Mutating a nanobody against a bacterial HTH cro/C1-type domain-containing protein

The target was a bacterial HTH cro/C1-type domain-containing protein: MRKTKETHTFDFRPLGLAIREARERAGLSRNDLGDKVFYGERHIADIENTGSHPSFQLFHDLVTMFNISVDEYFYPEKKIAKSTTRRQIETSLDLLSDSELKIIQGTIDGILNSRESKK

The starting nanobody, numbered sequentially like the target, was: QVQLQESGGGLVQAGGSLRLSCAASGSGLRYYFFGWYRQAPGKEREQVAGIFPSGSTRYADSVKGRFTISRDNDTVYLQMNSLKPEDTAVYYCAAFNPGVVGRGSPNNYWGQGTQVTVSS

The two are predicted to dock like this:
Amino acid sequence: MRKTKETHTFDFRPLGLAIREARERAGLSRNDLGDKVFYGERHIADIENTGSHPSFQLFHDLVTMFNISVDEYFYPEKKIAKSTTRRQIETSLDLLSDSELKIIQGTIDGILNSRESKK
Amino acid sequence: QVQLQESGGGLVQAGGSLRLSCAASGSGLRYYFFGWYRQAPGKEREQVAGIFPSGSTRYADSVKGRFTISRDNDTVYLQMNSLKPEDTAVYYCAAFNPGVVGRGSPNNYWGQGTQVTVSS
Repeated sequence: MRKTKETHTFDFRPLGLAIREARERAGLSRNDLGDKVFYGERHIADIENTGSHPSFQLFHDLVTMFNISVDEYFYPEKKIAKSTTRRQIETSLDLLSDSELKIIQGTIDGILNSRESKK
Repeated sequence: QVQLQESGGGLVQAGGSLRLSCAASGSGLRYYFFGWYRQAPGKEREQVAGIFPSGSTRYADSVKGRFTISRDNDTVYLQMNSLKPEDTAVYYCAAFNPGVVGRGSPNNYWGQGTQVTVSS
């Protein structure tokens, strides 16, 4: 019989949600992700939705695969070097052609111009 | 926009070895997961090995200890040792970018496959 003991545990739910969001953005089902890491889709769902702790190796694979900022979740009240969103945008920019980057540049210009007209 | 070309398949006797190569071309390849998959006639395609952008590797139980996936720049390899007749299949290289791309954009690419036949 497995011994059960009350302990303080790291709340994995925010990281689980970050993994879920990254998986969905990548167009992967839970089964697709599970196949890549050799785990069942139920185990993926437990990690994503209930905050079940993955093994360290699975955790490392997931956060590095999706370029998730661990510091963002371990130190939520401290300044972090790069957020998960910023890391993922940087990776995405490396995948774009020059013509696609010009579209992104136009979007950035639009955002910055919008800030000025709100005055 | 990623192209994959497998090579190195062929006929080999049981107990022998083969090394498959997957030449990848495209942008941003350092962020990609690469995997080797196989499909025997009348069976579903199965993943046999994967290599993550971090360099971490994973294997199906059926090939663990016999197959080794590795990567050198834009070429991914599968070293197959102690081959068995059950390993006979078409082997496919696949690439997947788990990074952020636009909704509906292809982020999963496949080679055309290379036949591996293991005779007894």

All structures and binding effects here were inferred by computation, not observed in experiments.

Once S27V + F52K was introduced into the starting nanobody, the predicted interaction weakened. Binder F52 had rested against target V37, D61 and M65, while binder S27 only grazed target D94 and L95. The variant could not be placed reliably, so its contacts were unknown. Putting a charge on that partly hydrophobic patch was a plausible cause, although the mutations were not separated.

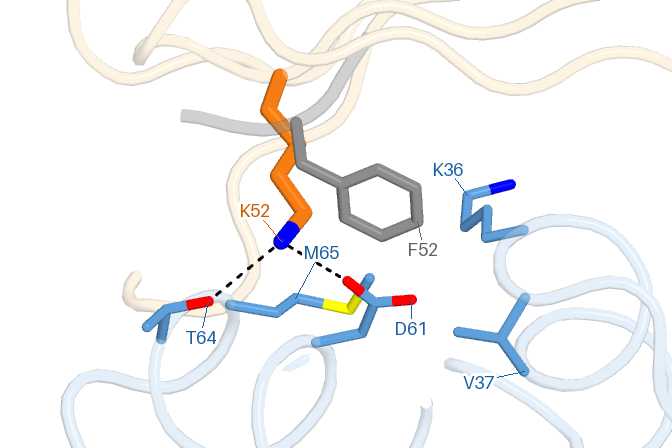
F52K near target V37, D61 and M65, with the old side chain gray, the new one orange and target residues blue. Dashes in these pictures mark polar contacts in a single prediction; a bond that most other predictions lack is treated as absent in the text.

The sequence containing G99L + G102L was predicted to bind more tightly than the start, and became the current lead. In CDR3, G99 had only brushed target A26 and S92, whereas L99 packed against target F66. Binder L102 made marginal contact with target R25, and framework A60 picked up target F38. Leucine covering an aromatic side chain seemed the likelier source of the gain, but this pair alone could not prove it.

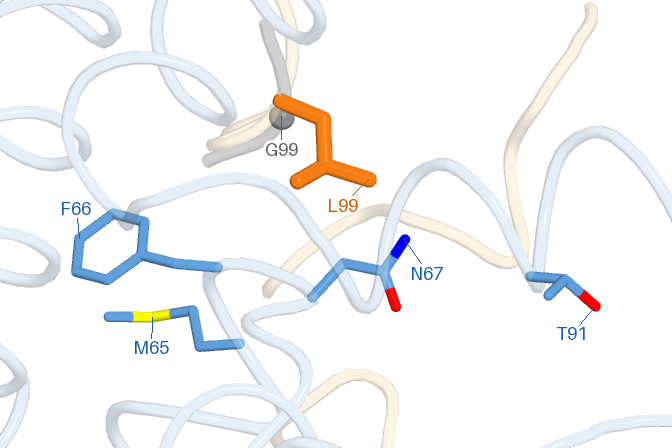
G99L beside target M65, F66, N67 and T91.

Swapped into the current lead, P53L + S56D did not appreciably alter predicted binding and was not kept. In CDR2, position 53 lost its contact with target M65. Binder S56 had hydrogen-bonded to target Q57 and D61, but D56 only skimmed Q57 and H60. Binder R58 also let go of target V37. New packing of binder F33 and F96 against target M65 may have offset those losses.

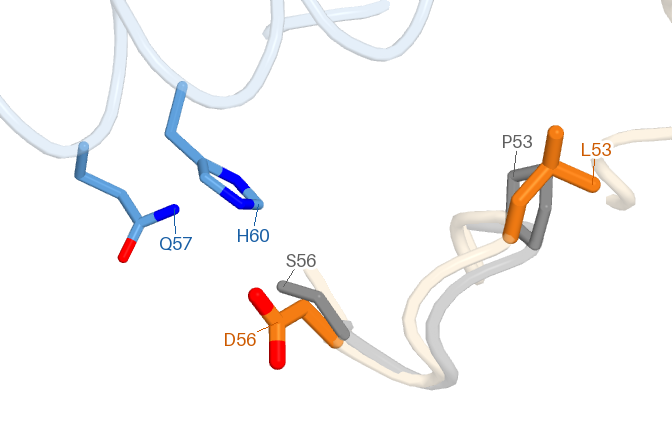
P53L + S56D near target Q57 and H60, with the old binder laid onto the new pose.

With P53Y, predicted binding suffered, so the current lead stood. The binder's proline had packed against target M65, and the tyrosine managed only a glancing contact with T64. Since the previous variant had lost the same proline contact at no net cost, the difference may have been the bulkier ring or the absence of compensating contacts.

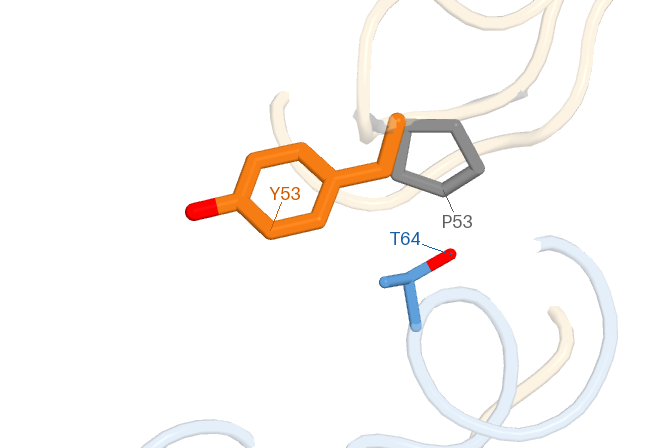
P53Y near target T64, with the old binder laid onto the new pose.

Once N97L was introduced, the modelled interaction strengthened, and this variant became the current lead. In the preceding lead, CDR3 residue N97 had no stable partner, whereas L97 settled against target L95. Two leucines can bury nonpolar surface without leaving a polar group unsatisfied, which probably outweighed the lost packing between binder V101 and target R25.

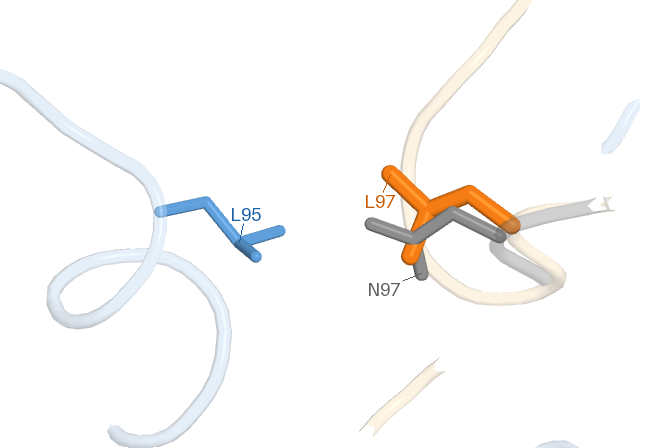
N97L beside target L95, with the old binder laid onto the new pose.

The sequence containing F33M + V101Q bound more tightly in the prediction, and both mutations were carried forward. In CDR1, the flexible M33 kept the phenylalanine's contact with target K36 and also reached M65. In CDR3, V101 had sat loosely by target R25, A26 and G27, while Q101 packed against A26 and G27 and formed a backbone-to-backbone hydrogen bond with R25. Either closer fit could have produced the gain.

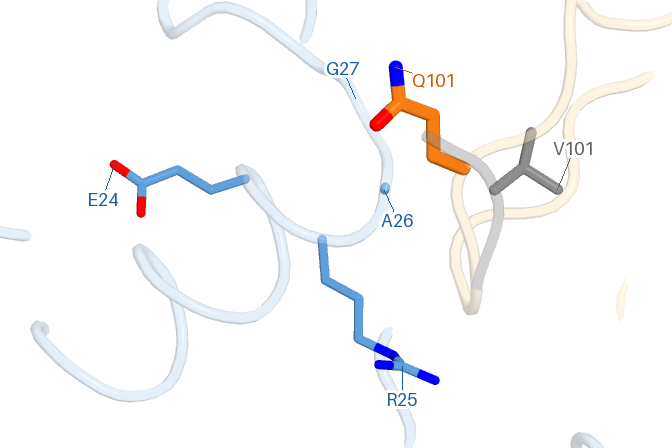
V101Q alongside target E24, R25, A26 and G27.

Swapped into the current lead, G28L + F52S impaired predicted binding and was dropped. The new CDR1 leucine packed against target D94 and L95, where glycine had hardly made contact. Binder S52, however, held none of the ring's contacts with target V37, D61 and M65, and nearby binder S56 and R58 each lost a hydrogen bond. Uncovering that patch probably cost more than the new contacts returned.

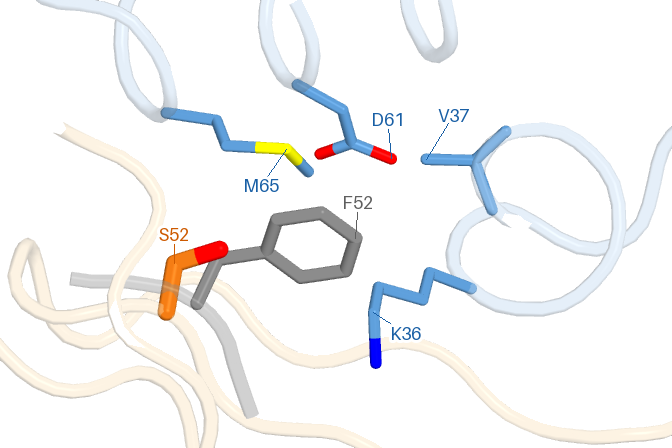
F52S near target K36, V37, D61 and M65.

As for Y31L, predicted binding was essentially unaffected, and the tyrosine stayed. In CDR1, Y31 had lain against target T91, D94 and L95 and hydrogen-bonded to D94. Leucine kept only the T91 and L95 contacts, which suggested that nonpolar packing mattered more here than the hydrogen bond.

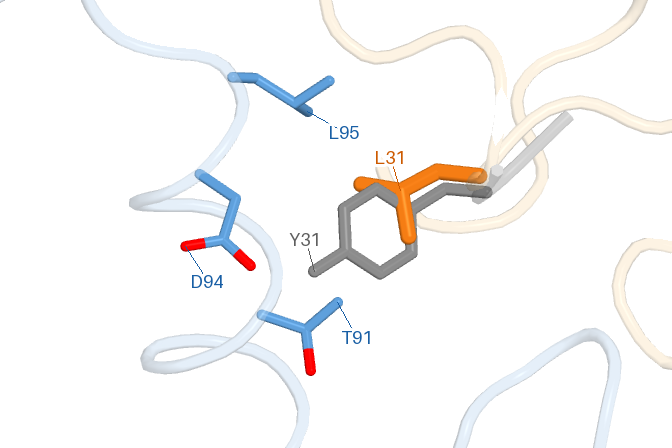
Y31L beside target T91, D94 and L95.

Once V100F was introduced, the computed interaction weakened, so valine was retained. Binder V100 had only light contacts with target R25, A26 and S92, and the phenylalanine packed against L95 instead. Binder N108 gained a hydrogen bond to target K36, but binder A60, S105 and P106 lost contacts with target F38, G27 and D32, respectively. Accommodating the large ring may have displaced the rest of CDR3.

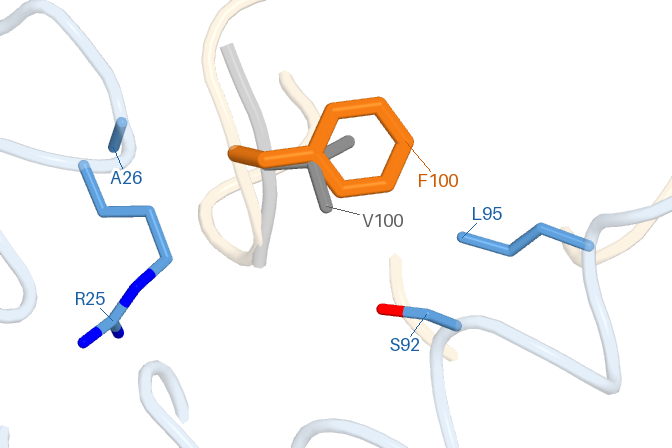
V100F among target R25, A26, S92 and L95.

The sequence containing Q101D + N107Y was predicted to bind far more loosely and was discarded. Binder D101 kept the glutamine's contacts with target R25, A26 and G27, while Y107 lost the asparagine's hydrogen bond to target K36 and found no steady replacement. Binder R58 and S105 also lost their hydrogen bonds to the target backbone. Those losses, or the cost of holding a carboxylate near backbone carbonyls, could have explained the drop.

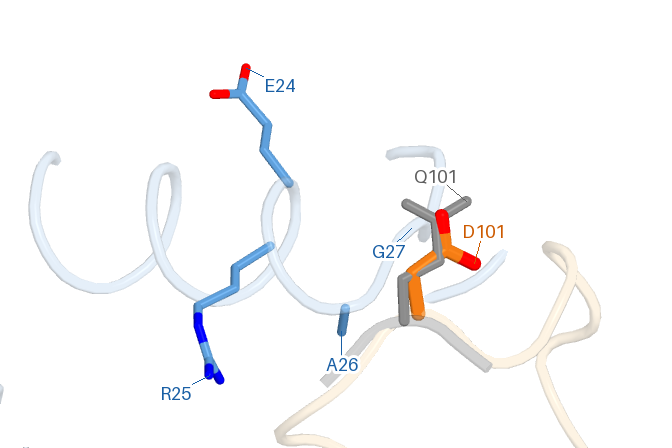
Q101D alongside target E24, R25, A26 and G27.

Swapped into the current lead, G28Q + M33W left predicted binding about the same and was not adopted. Binder Q28 gained packing against target D94 and L95, while W33 kept target K36 but gave up M65. Binder Y37 and N108 added hydrogen bonds to target D35 and K36, yet binder L97 and L99 came away from target L95 and F66. The gains and losses apparently cancelled.

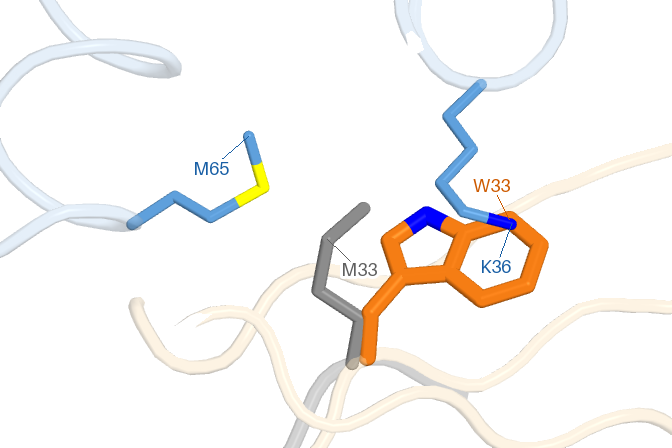
M33W near target K36 and M65.

With V100N + Q101V, predicted binding suffered badly, leaving the current lead in place. Binder N100 gained a hydrogen bond to target R25, and V101 kept the backbone bond to R25 and the packing against A26, losing only G27. Further along CDR3, S105 lost target G27, and P106 lost target D32 and K36. The local changes hardly explained so large a drop, so the release of that later stretch seemed the likelier cause.

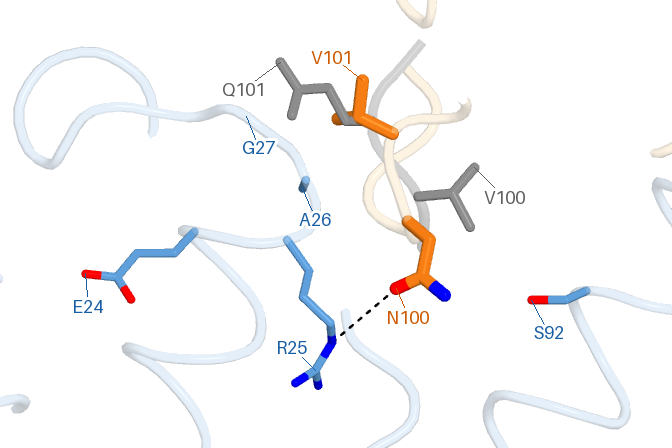
V100N + Q101V near target R25, A26, G27 and S92.

Once P106W + N107W was introduced, the predicted interaction weakened, and neither mutation was kept. Binder W106 reproduced the proline's packing against target D32 and its backbone hydrogen bond to K36. Binder W107 leaned on target K36 without the asparagine's hydrogen bond, and binder M33, R58 and S105 each lost a contact. As with N107Y, an aromatic ring may have been a poor substitute for an amide beside the lysine's charged tip.

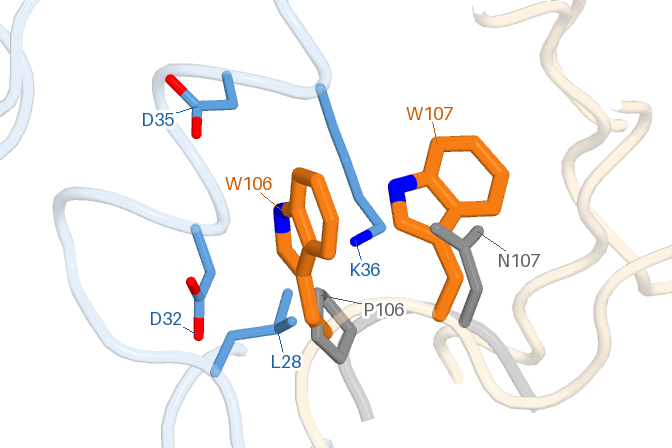
P106W + N107W near target L28, D32, D35 and K36.

The sequence containing the reversion L99G bound more loosely in the model, so leucine stayed. In the current lead, L99 packed against target F66 and hydrogen-bonded to R25 through its backbone, whereas glycine merely brushed R25 and M65. Binder Q101 also traded its backbone bond and its contacts with target A26 and G27 for packing against R25. This variant isolated the value of L99, which probably both covered F66 and steadied the loop.

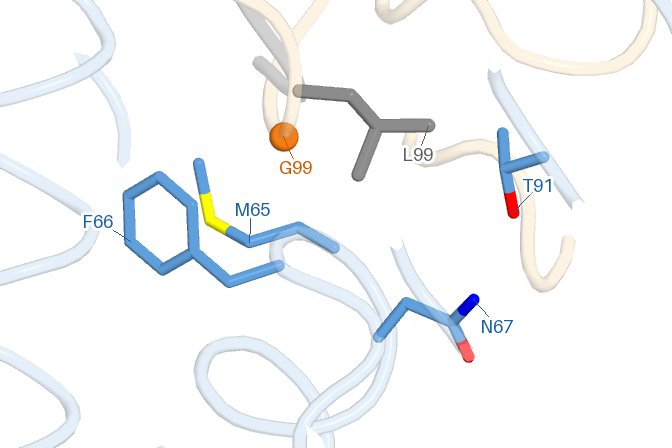
L99G beside target M65, F66, N67 and T91.

Swapped into the current lead, F52I + Q101V impaired computed binding and was set aside. Binder I52 touched target D61 but no longer V37 or M65, hinting that hydrophobicity without the ring's reach was insufficient. Binder V101 again kept its backbone bond to target R25 while losing G27, and binder S105 and P106 again lost their contacts. That repetition suggested that Q101 helped seat the loop, though either mutation could have caused the decline.

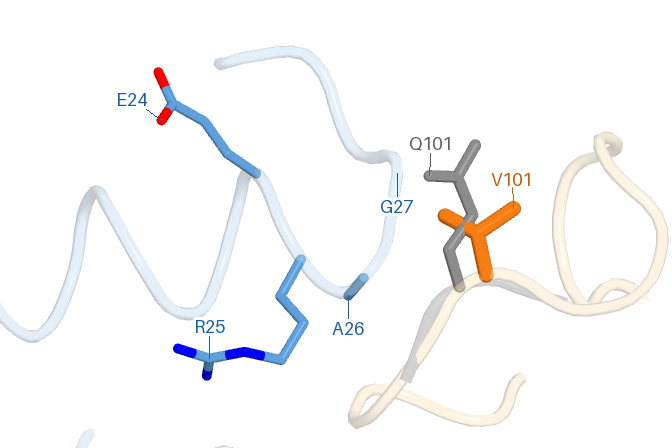
Q101V alongside target E24, R25, A26 and G27.

In the case of Y31K, predicted binding suffered, and the current lead was unchanged. Binder K31 still packed against target T91, D94 and L95 and formed a salt bridge with D94, but binder R30 lost its own bridge to that aspartate. The lysine thus seemed only to displace an existing ion pair while bringing a charge close to a nonpolar surface.

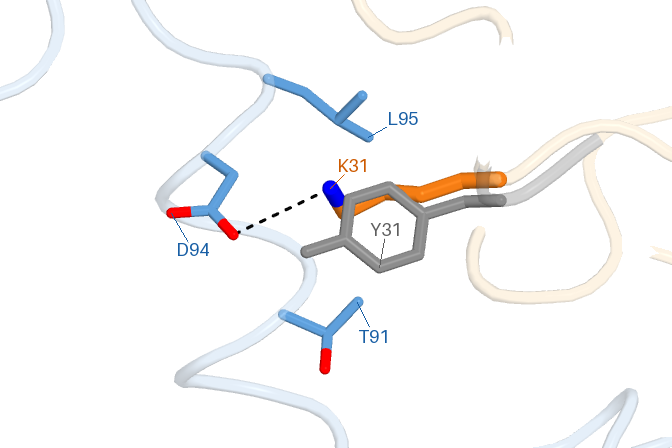
Y31K beside target T91, D94 and L95.

Once Y31T + S105A was introduced, the modelled interaction weakened, and the pair was not kept. The short binder T31 reached target T91 but neither D94 nor L95. Binder A105 lacked the hydroxyl that had bonded to the backbone of target G27, and neighbouring P106 came off target D32. Either mutation could have been responsible, although the tolerated leucine at position 31 had notably preserved the L95 contact.

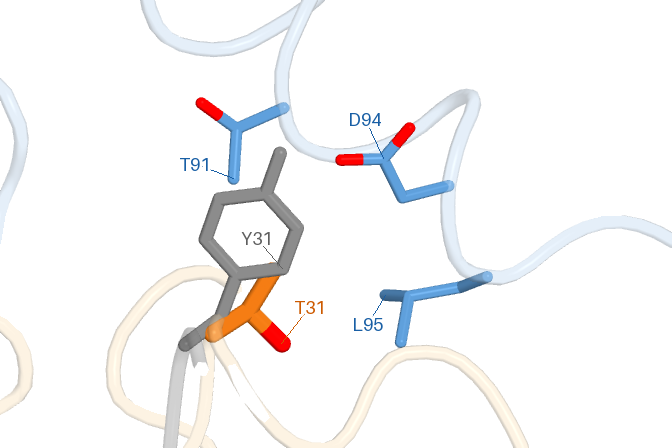
Y31T beside target T91, D94 and L95.

The best design overall carried F33M + N97L + G99L + V101Q + G102L. It was predicted to bind far better than the start, with moderate confidence in its modelled interface.

Its sequence was: QVQLQESGGGLVQAGGSLRLSCAASGSGLRYYMFGWYRQAPGKEREQVAGIFPSGSTRYADSVKGRFTISRDNDTVYLQMNSLKPEDTAVYYCAAFLPLVQLRGSPNNYWGQGTQVTVSS

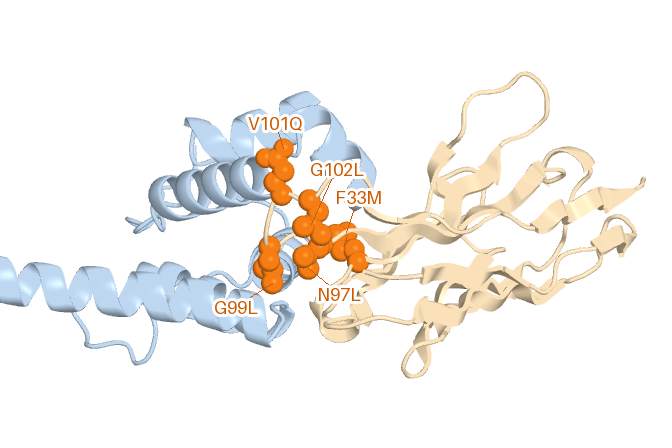
The final complex, with the target pale blue, the binder pale orange and side chains that differ from the start as orange spheres.

Taken together, the predictions favored hydrophobic side chains matched to the target's nonpolar patches: binder F52 over target V37 and M65, binder L99 on target F66, and binder L97, with tyrosine or leucine at 31, on target L95. Binder M33 and Q101 helped as a pair, while the contribution of L102 was never isolated.

Around that packing, the favored design kept salt bridges from binder R30 and R58 to target D94 and D61. It also laid binder Q101 along target R25 to G27, with small polar side chains at 105 and 107 hydrogen-bonding to target G27 and K36. The predictions disfavored lysine at binder position 31, tyrosine at 53, glycine at 99 and phenylalanine at 100. Variants that replaced binder F52, Q101, S105 or N107 also fared worse, though always with a second mutation present. In general, new contacts were not predicted to pay off when several established ones were lost in exchange.